# Mutations at the interface between a nanobody and a bacterial putative pre-16S rRNA nuclease

Target nuclease: MRWLGLDIGQKRIGVAVSDEAEMFAFPLTVIQRTSLGADVKAVLALIAEHGVAGVVVGEPLEMSGKVGAAVLRTRVFTDALRLQYGGELIFVDERFSTVEAERVLLSADTSRARRKQVVDKVAASVILQQHLERKKA

Starting nanobody: DVQLVESGGGLVQPGGSLRLSCAASESLLSLLIIAWYRQGPGEQRELVAVILLTGTTKYADSVKGRFTISRDNAKNMVYLLMSNLRPEDTAVYYCNRNEFAPWGQGTQVTVSS

The target site centred on a hydrophobic loop and strand spanning Met23 to Leu28, flanked by Arg2, Val17, His50 and Glu133 and by a largely helical stretch from Val104 to Val122. In the starting binder, Ile33, Ala35, Leu47 and Asn98 surrounded target Phe26, while Lys58 and Glu99 formed salt bridges with target Glu133 and Arg2, respectively.

All structures and binding outcomes here were computed, not measured experimentally. Each mutant was compared with its parent, the best design at that point. Numbering is sequential along each chain and follows no antibody scheme.

## 1. I33V

I33V, in CDR1, increased predicted affinity and was carried forward. Valine, one carbon smaller, kept isoleucine's contacts with target Phe24, Phe26 and Pro27. Binder Leu32 and Thr54 newly reached target Val118 and Val104, and binder Phe100 exchanged target Leu28 for Arg2. The smaller side chain may have let the binder settle differently.

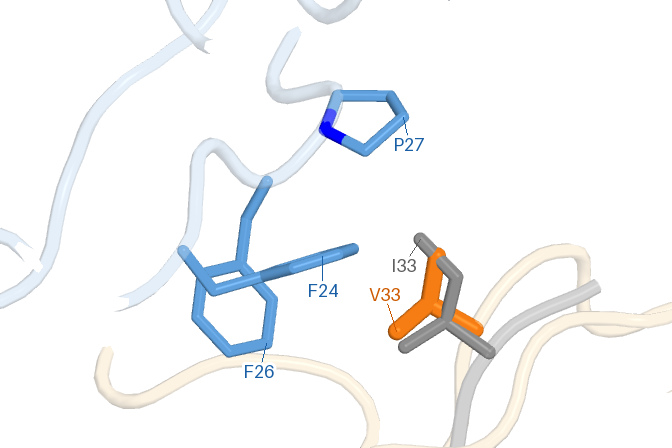
I33V beside target Phe24, Phe26 and Pro27, with the old side chain gray, the new one orange and target residues blue. Dashes in these pictures mark polar contacts in a single prediction; the discussion ignores those that don't recur across predictions.

## 2. V50A

With V50A in CDR2, computed binding went down sharply, and the parent was kept. Alanine still touched target Phe24 but, lacking valine's branches, probably covered the ring less fully.

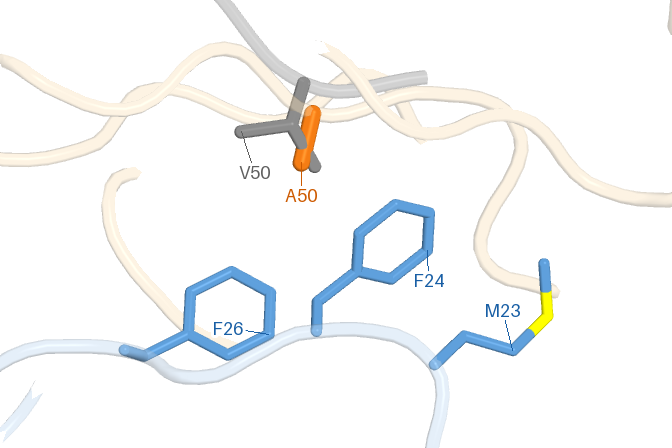
V50A near target Met23, Phe24 and Phe26.

## 3. Y59G and F100Y

Combining Y59G in CDR2 with F100Y in CDR3 weakened the modelled interaction, and neither was kept. Binder position 59 still only grazed target Met23. Where Phe100 had packed against target Arg2, Val17 and His50, tyrosine hydrogen-bonded to Arg2 and His50 and also reached Leu28. However, CDR1 lost contacts with target Pro27, Arg114 and Val118, possibly outweighing the new bonds.

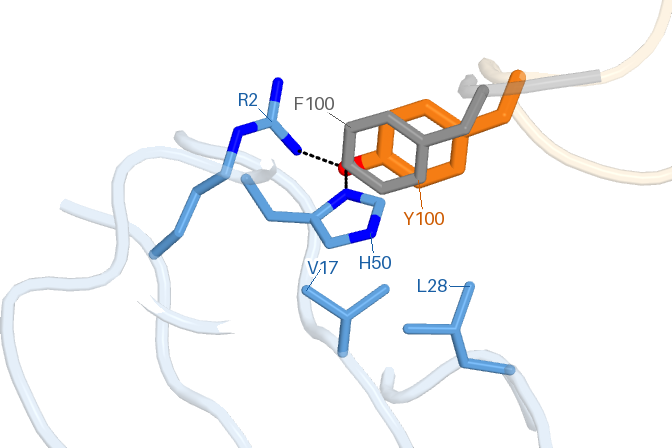
F100Y among target Arg2, Val17, Leu28 and His50.

## 4. V50F and F100I

The mutant carrying V50F in CDR2 and F100I in CDR3 greatly underperformed in silico and was discarded. It had no reliable binding orientation. Phenylalanine may have crowded target Phe24, or isoleucine may have poorly replaced the ring lying against target Arg2, Val17 and His50.

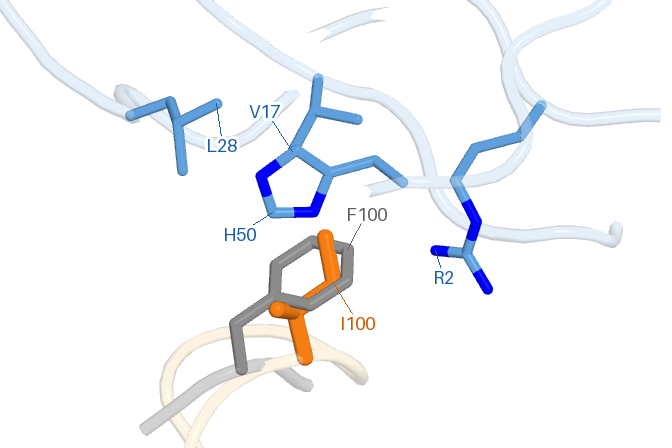
F100I with target Arg2, Val17, Leu28 and His50.

## 5. S30Y and A35E

Predicted affinity fell steeply with S30Y and A35E, both in CDR1, so the parent remained. The mutant could not be placed with confidence. Previously, the backbone of binder Ser30 had hydrogen-bonded to target Arg114, and binder Ala35 had rested on target Phe26. Burying glutamate against that ring could be costly, although its effect was not isolated.

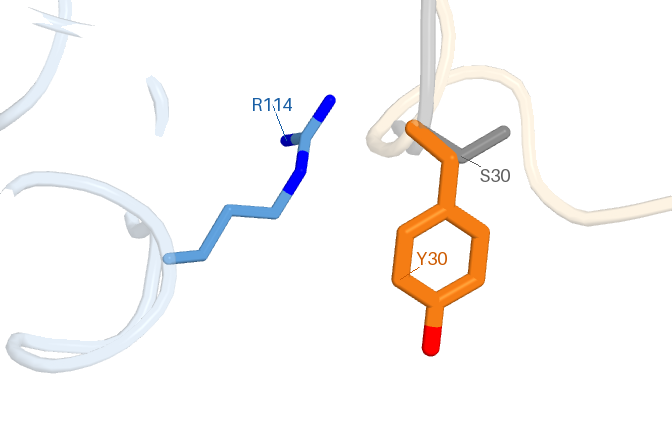
S30Y near target Arg114, overlaid on the parent's pose.

## 6. V33P, L53Y and N98L

V33P, L53Y and N98L, one in each CDR, were together predicted to weaken binding severely and were dropped. The original residues had contacted target Phe24, Phe26, Pro27 and Ala108, but the mutant's position was uncertain. Proline may have distorted the backbone, though any of the three could have contributed.

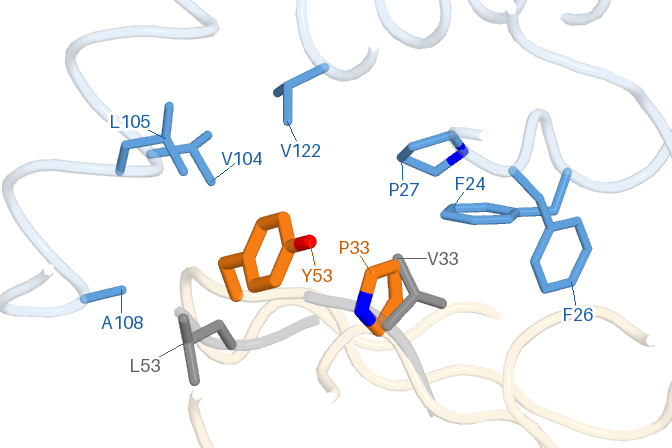
V33P and L53Y overlaid on the parent's pose, near target Phe24, Phe26, Pro27 and Ala108.

## 7. L32Y and K58R

The modelled interaction became much weaker with L32Y in CDR1 and K58R in CDR2, and both were rejected. Binder position 32 shifted from target Val118 to Val122. Arg58 traded target Met23 for Phe24, lost lysine's salt bridge to Glu133 and approached the target's Lys136, where like charges would repel. CDR1 also lost contacts with target Phe24, Phe26 and Arg114. Conserving the charge did not conserve the salt bridge.

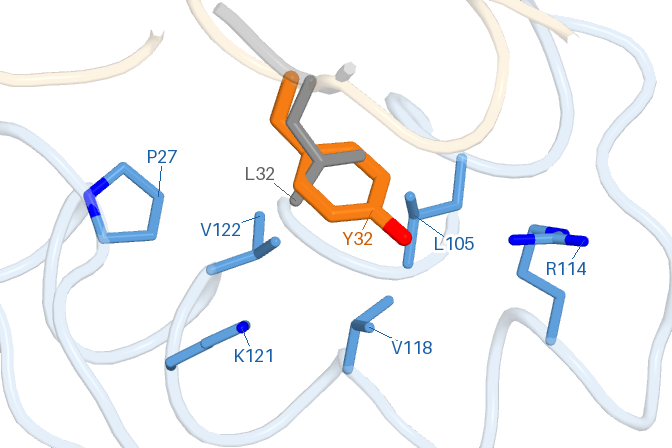
L32Y near target Pro27, Val118 and Val122.

## 8. R97Y

R97Y, in CDR3, caused a large decrease in predicted affinity and was not retained. Binder Arg97 had only brushed target Phe26, yet the mutant yielded no dependable complex. That marginal contact did not explain the result.

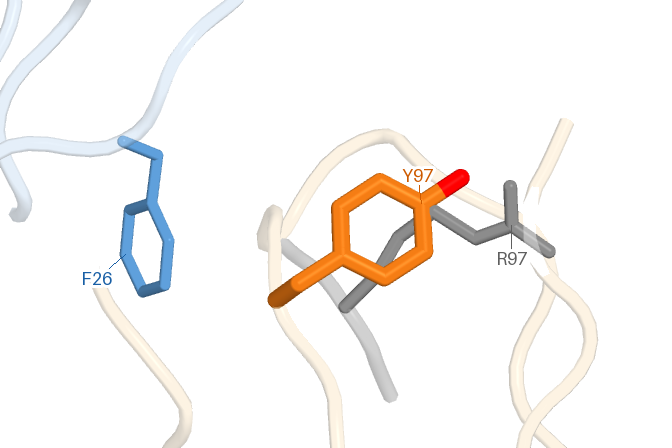
R97Y beside target Phe26.

## 9. L53Y

On its own, L53Y in CDR2 sent computed binding far down, leaving the parent in place. Tyrosine lay against target Val104 instead of Ala108. Binder Leu32 and Thr54 lost target Val118 and Val104, although new contacts formed elsewhere with target Pro27 and Ala108. The larger ring may have displaced the binder along the helical surface.

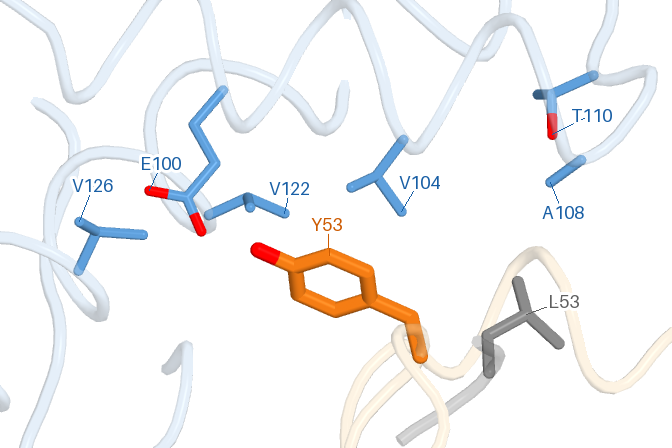
L53Y near target Val104 and Ala108.

## 10. L29R and N98H

With L29R in CDR1 and N98H in CDR3, the mutant outperformed the parent in silico and replaced it. His98 kept asparagine's contact with target Phe26 and extended to Leu28. Binder Leu29 had skimmed target Arg114, whereas Arg29 had no consistent partner, and binder Val33 lost target Pro27. The histidine ring's wider packing plausibly helped, but neither mutation was tested alone.

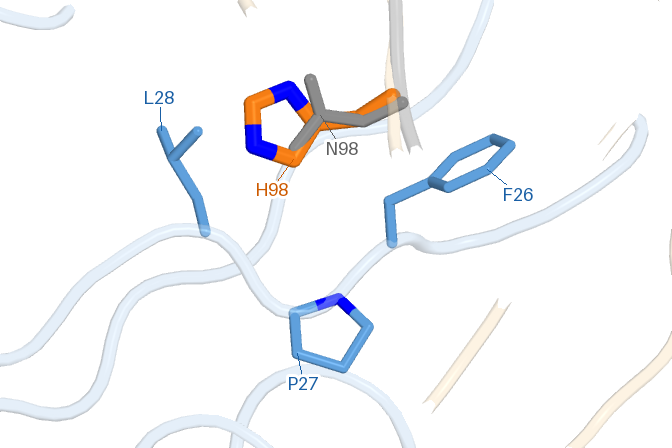
N98H beside target Phe26, Pro27 and Leu28.

## 11. S30R, A35Y and L53T

S30R and A35Y in CDR1, with L53T in CDR2, greatly decreased predicted affinity and were discarded. No trustworthy arrangement emerged to replace the parent's contacts with target Arg114, Phe26 and Ala108. As in mutant 5, a larger residue replaced binder Ala35, suggesting, without establishing, that space beside target Phe26 was tight.

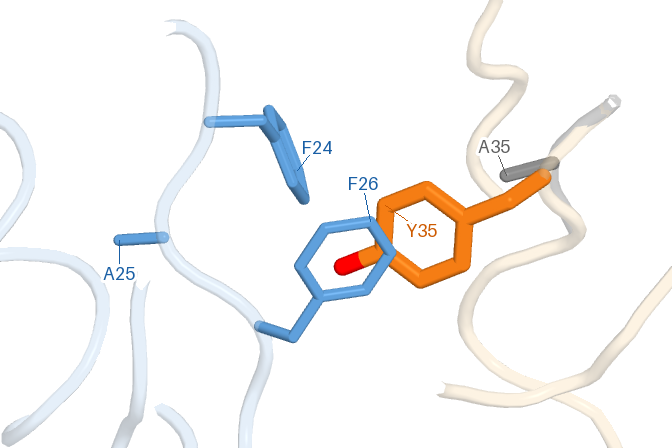
A35Y overlaid on the parent's pose, near target Phe24, Ala25 and Phe26.

## 12. S30K, I34V and L52P

Computed binding went up with S30K and I34V in CDR1 plus L52P in CDR2, making this the new parent. Lys30 preserved the hydrogen bond to target Arg114, which used the binder's backbone. Val34, like isoleucine, made no persistent target contact. Pro52 largely gave up leucine's packing against target Phe24, while binder Thr54 gained target Ala108. These contacts did not clearly explain the gain.

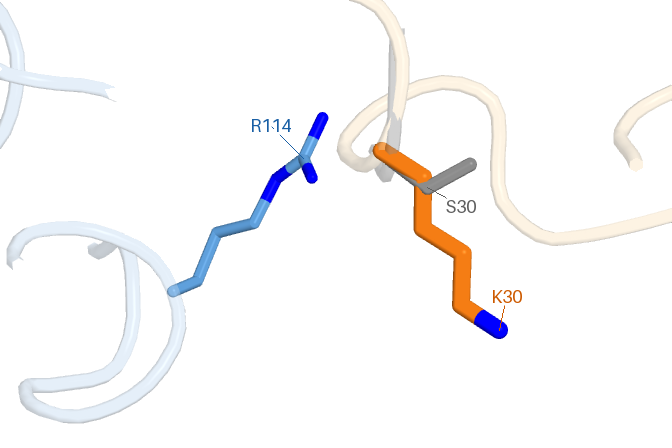
S30K beside target Arg114.

## 13. Y59K

Y59K, in CDR2, left predicted affinity essentially unchanged and was not adopted. Both tyrosine and lysine made only glancing contact with target Met23, so the ring probably contributed little.

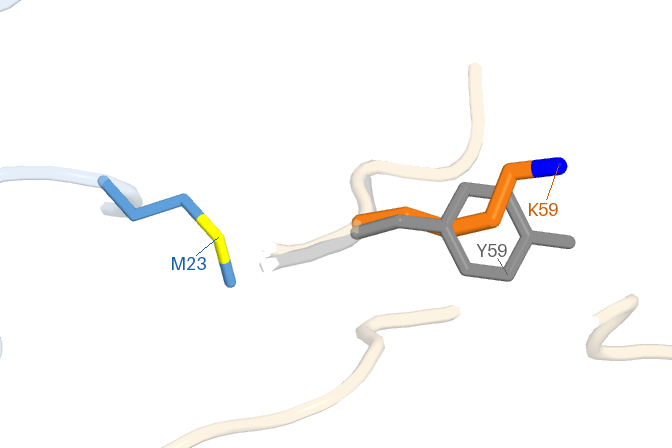
Y59K near target Met23.

## 14. R97I

The modelled interaction held steady with R97I in CDR3, and the parent was retained. Isoleucine, like arginine, scarcely reached target Phe26. The charge thus seemed dispensable, and the earlier R97Y result may have reflected tyrosine's shape in that parent.

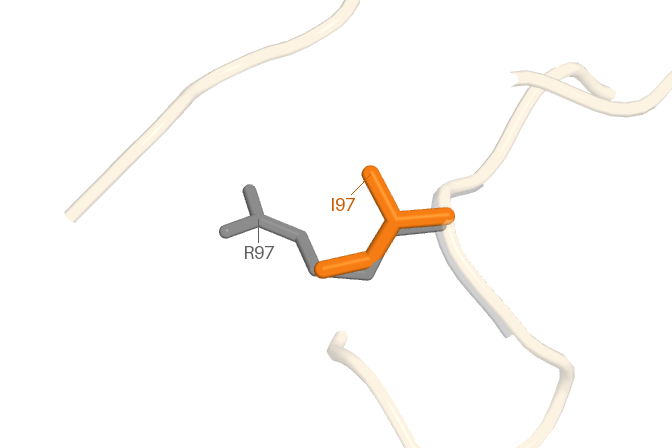
R97I, with no target residue close enough to draw.

## 15. Y59V

Y59V, in CDR2, performed about as well as the parent in silico and was not kept. Valine also stayed at the fringe of target Met23, consistent with a peripheral position accepting aromatic, charged or aliphatic side chains.

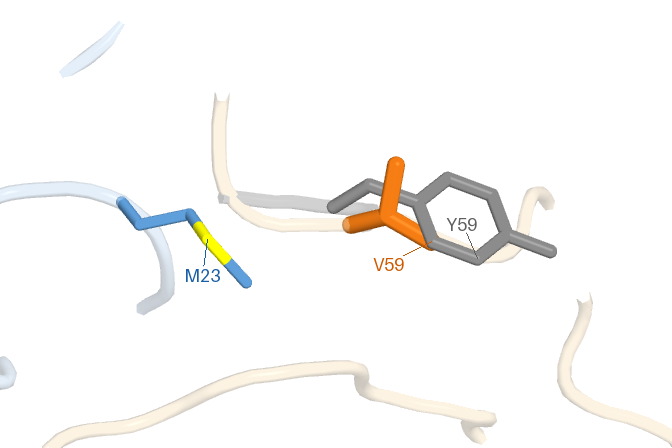
Y59V near target Met23.

## 16. K58Q and F100N

K58Q in CDR2 and F100N in CDR3 were predicted to weaken binding greatly, and the parent stood. Gln58 hydrogen-bonded to target Glu133 and Lys136 but lost lysine's salt bridge and its packing against target Phe24. Asn100 merely brushed target Leu28 and His50, giving up the aromatic packing. CDR1 shifted from target Pro27, Arg114 and Val118 toward Leu105 and Asp109. The neutral amides apparently could not jointly replace a charge and a ring.

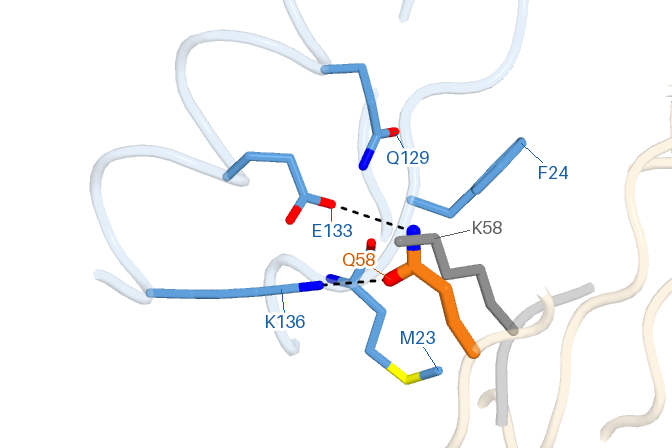
K58Q near target Phe24, Glu133 and Lys136.

## 17. L53Y, R97Y and F100W

Predicted affinity dropped sharply with L53Y in CDR2 plus R97Y and F100W in CDR3, and none was retained. Binder Tyr53 and Trp100 kept the earlier packing and added hydrogen bonds to the target's Ala108 backbone and His50, respectively. Binder Tyr97 hardly touched target Phe26. The contacts left the decline unexplained, and because both tyrosines had been unfavorable alone, tryptophan could not be singled out.

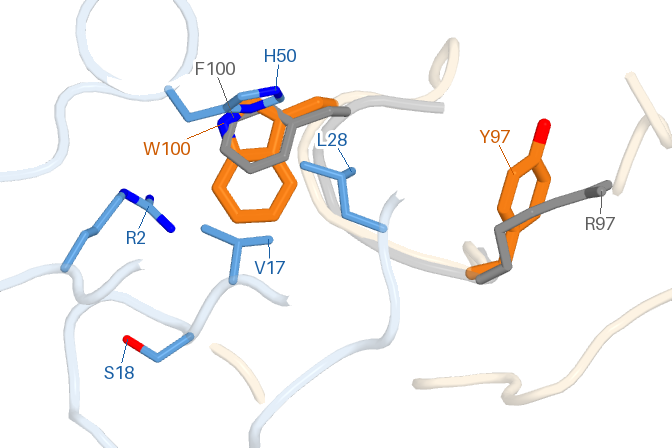
F100W and R97Y with target Arg2, Val17, Leu28 and His50.

## 18. K58G and H98F

K58G in CDR2 with H98F in CDR3 made the modelled interaction far weaker, and both were rejected. The bound arrangement was unresolved. Glycine removed the side chain that had engaged target Phe24 and Glu133, a plausible cause, though replacing histidine beside target Phe26 and Leu28 may also have mattered.

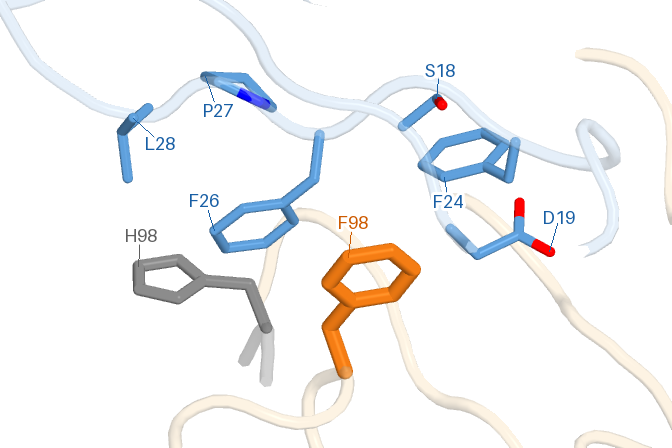
H98F near target Phe26, Pro27 and Leu28.

## Final design and target preferences

Mutant 12 was the best design, with far higher predicted affinity than the start and a confidently modelled interface. It carried L29R, S30K, I33V, I34V, L52P and N98H.

Final nanobody: DVQLVESGGGLVQPGGSLRLSCAASESLRKLLVVAWYRQGPGEQRELVAVIPLTGTTKYADSVKGRFTISRDNAKNMVYLLMSNLRPEDTAVYYCNRHEFAPWGQGTQVTVSS

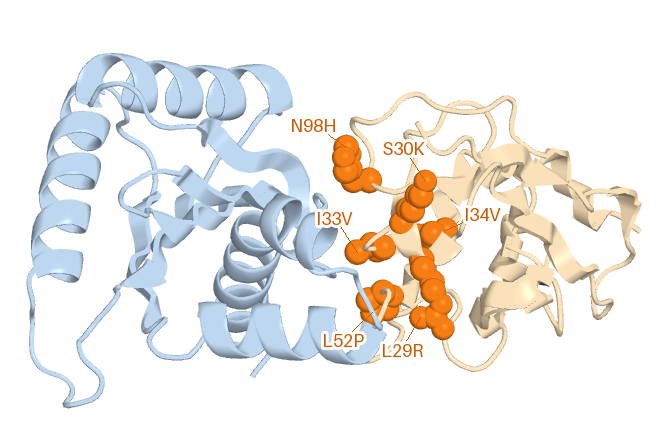
The final complex, with the target pale blue, the binder pale orange and side chains differing from the start as orange spheres.

The predictions favored closely fitted hydrophobic side chains around target Phe24 and Phe26, supplied by binder Val33, Ala35, Leu47 and Val50, with His98 extending to target Leu28. Size mattered in both directions: valine outperformed isoleucine at position 33 and alanine at position 50. Along the target's helical surface, binder Leu32 covered Val118 and Val122, and binder Leu53 and Thr54 met Ala108. In the final model, binder Arg29 hydrogen-bonded to the target's Ala108 backbone, and the backbone of binder Lys30 to target Arg114.

At the edges, the favored designs kept binder Lys58 and Glu99 opposite target Glu133 and Arg2, and an aromatic Phe100 against target Arg2, Val17 and His50. Binder position 59 tolerated lysine or valine, and position 97 isoleucine. The predictions disfavored tyrosine at binder positions 53 and 97 and, on evidence from combined mutations only, enlarging Ala35 or replacing Lys58 or Phe100. Overall, they favored preserving close packing and charge pairing over adding hydrogen bonds.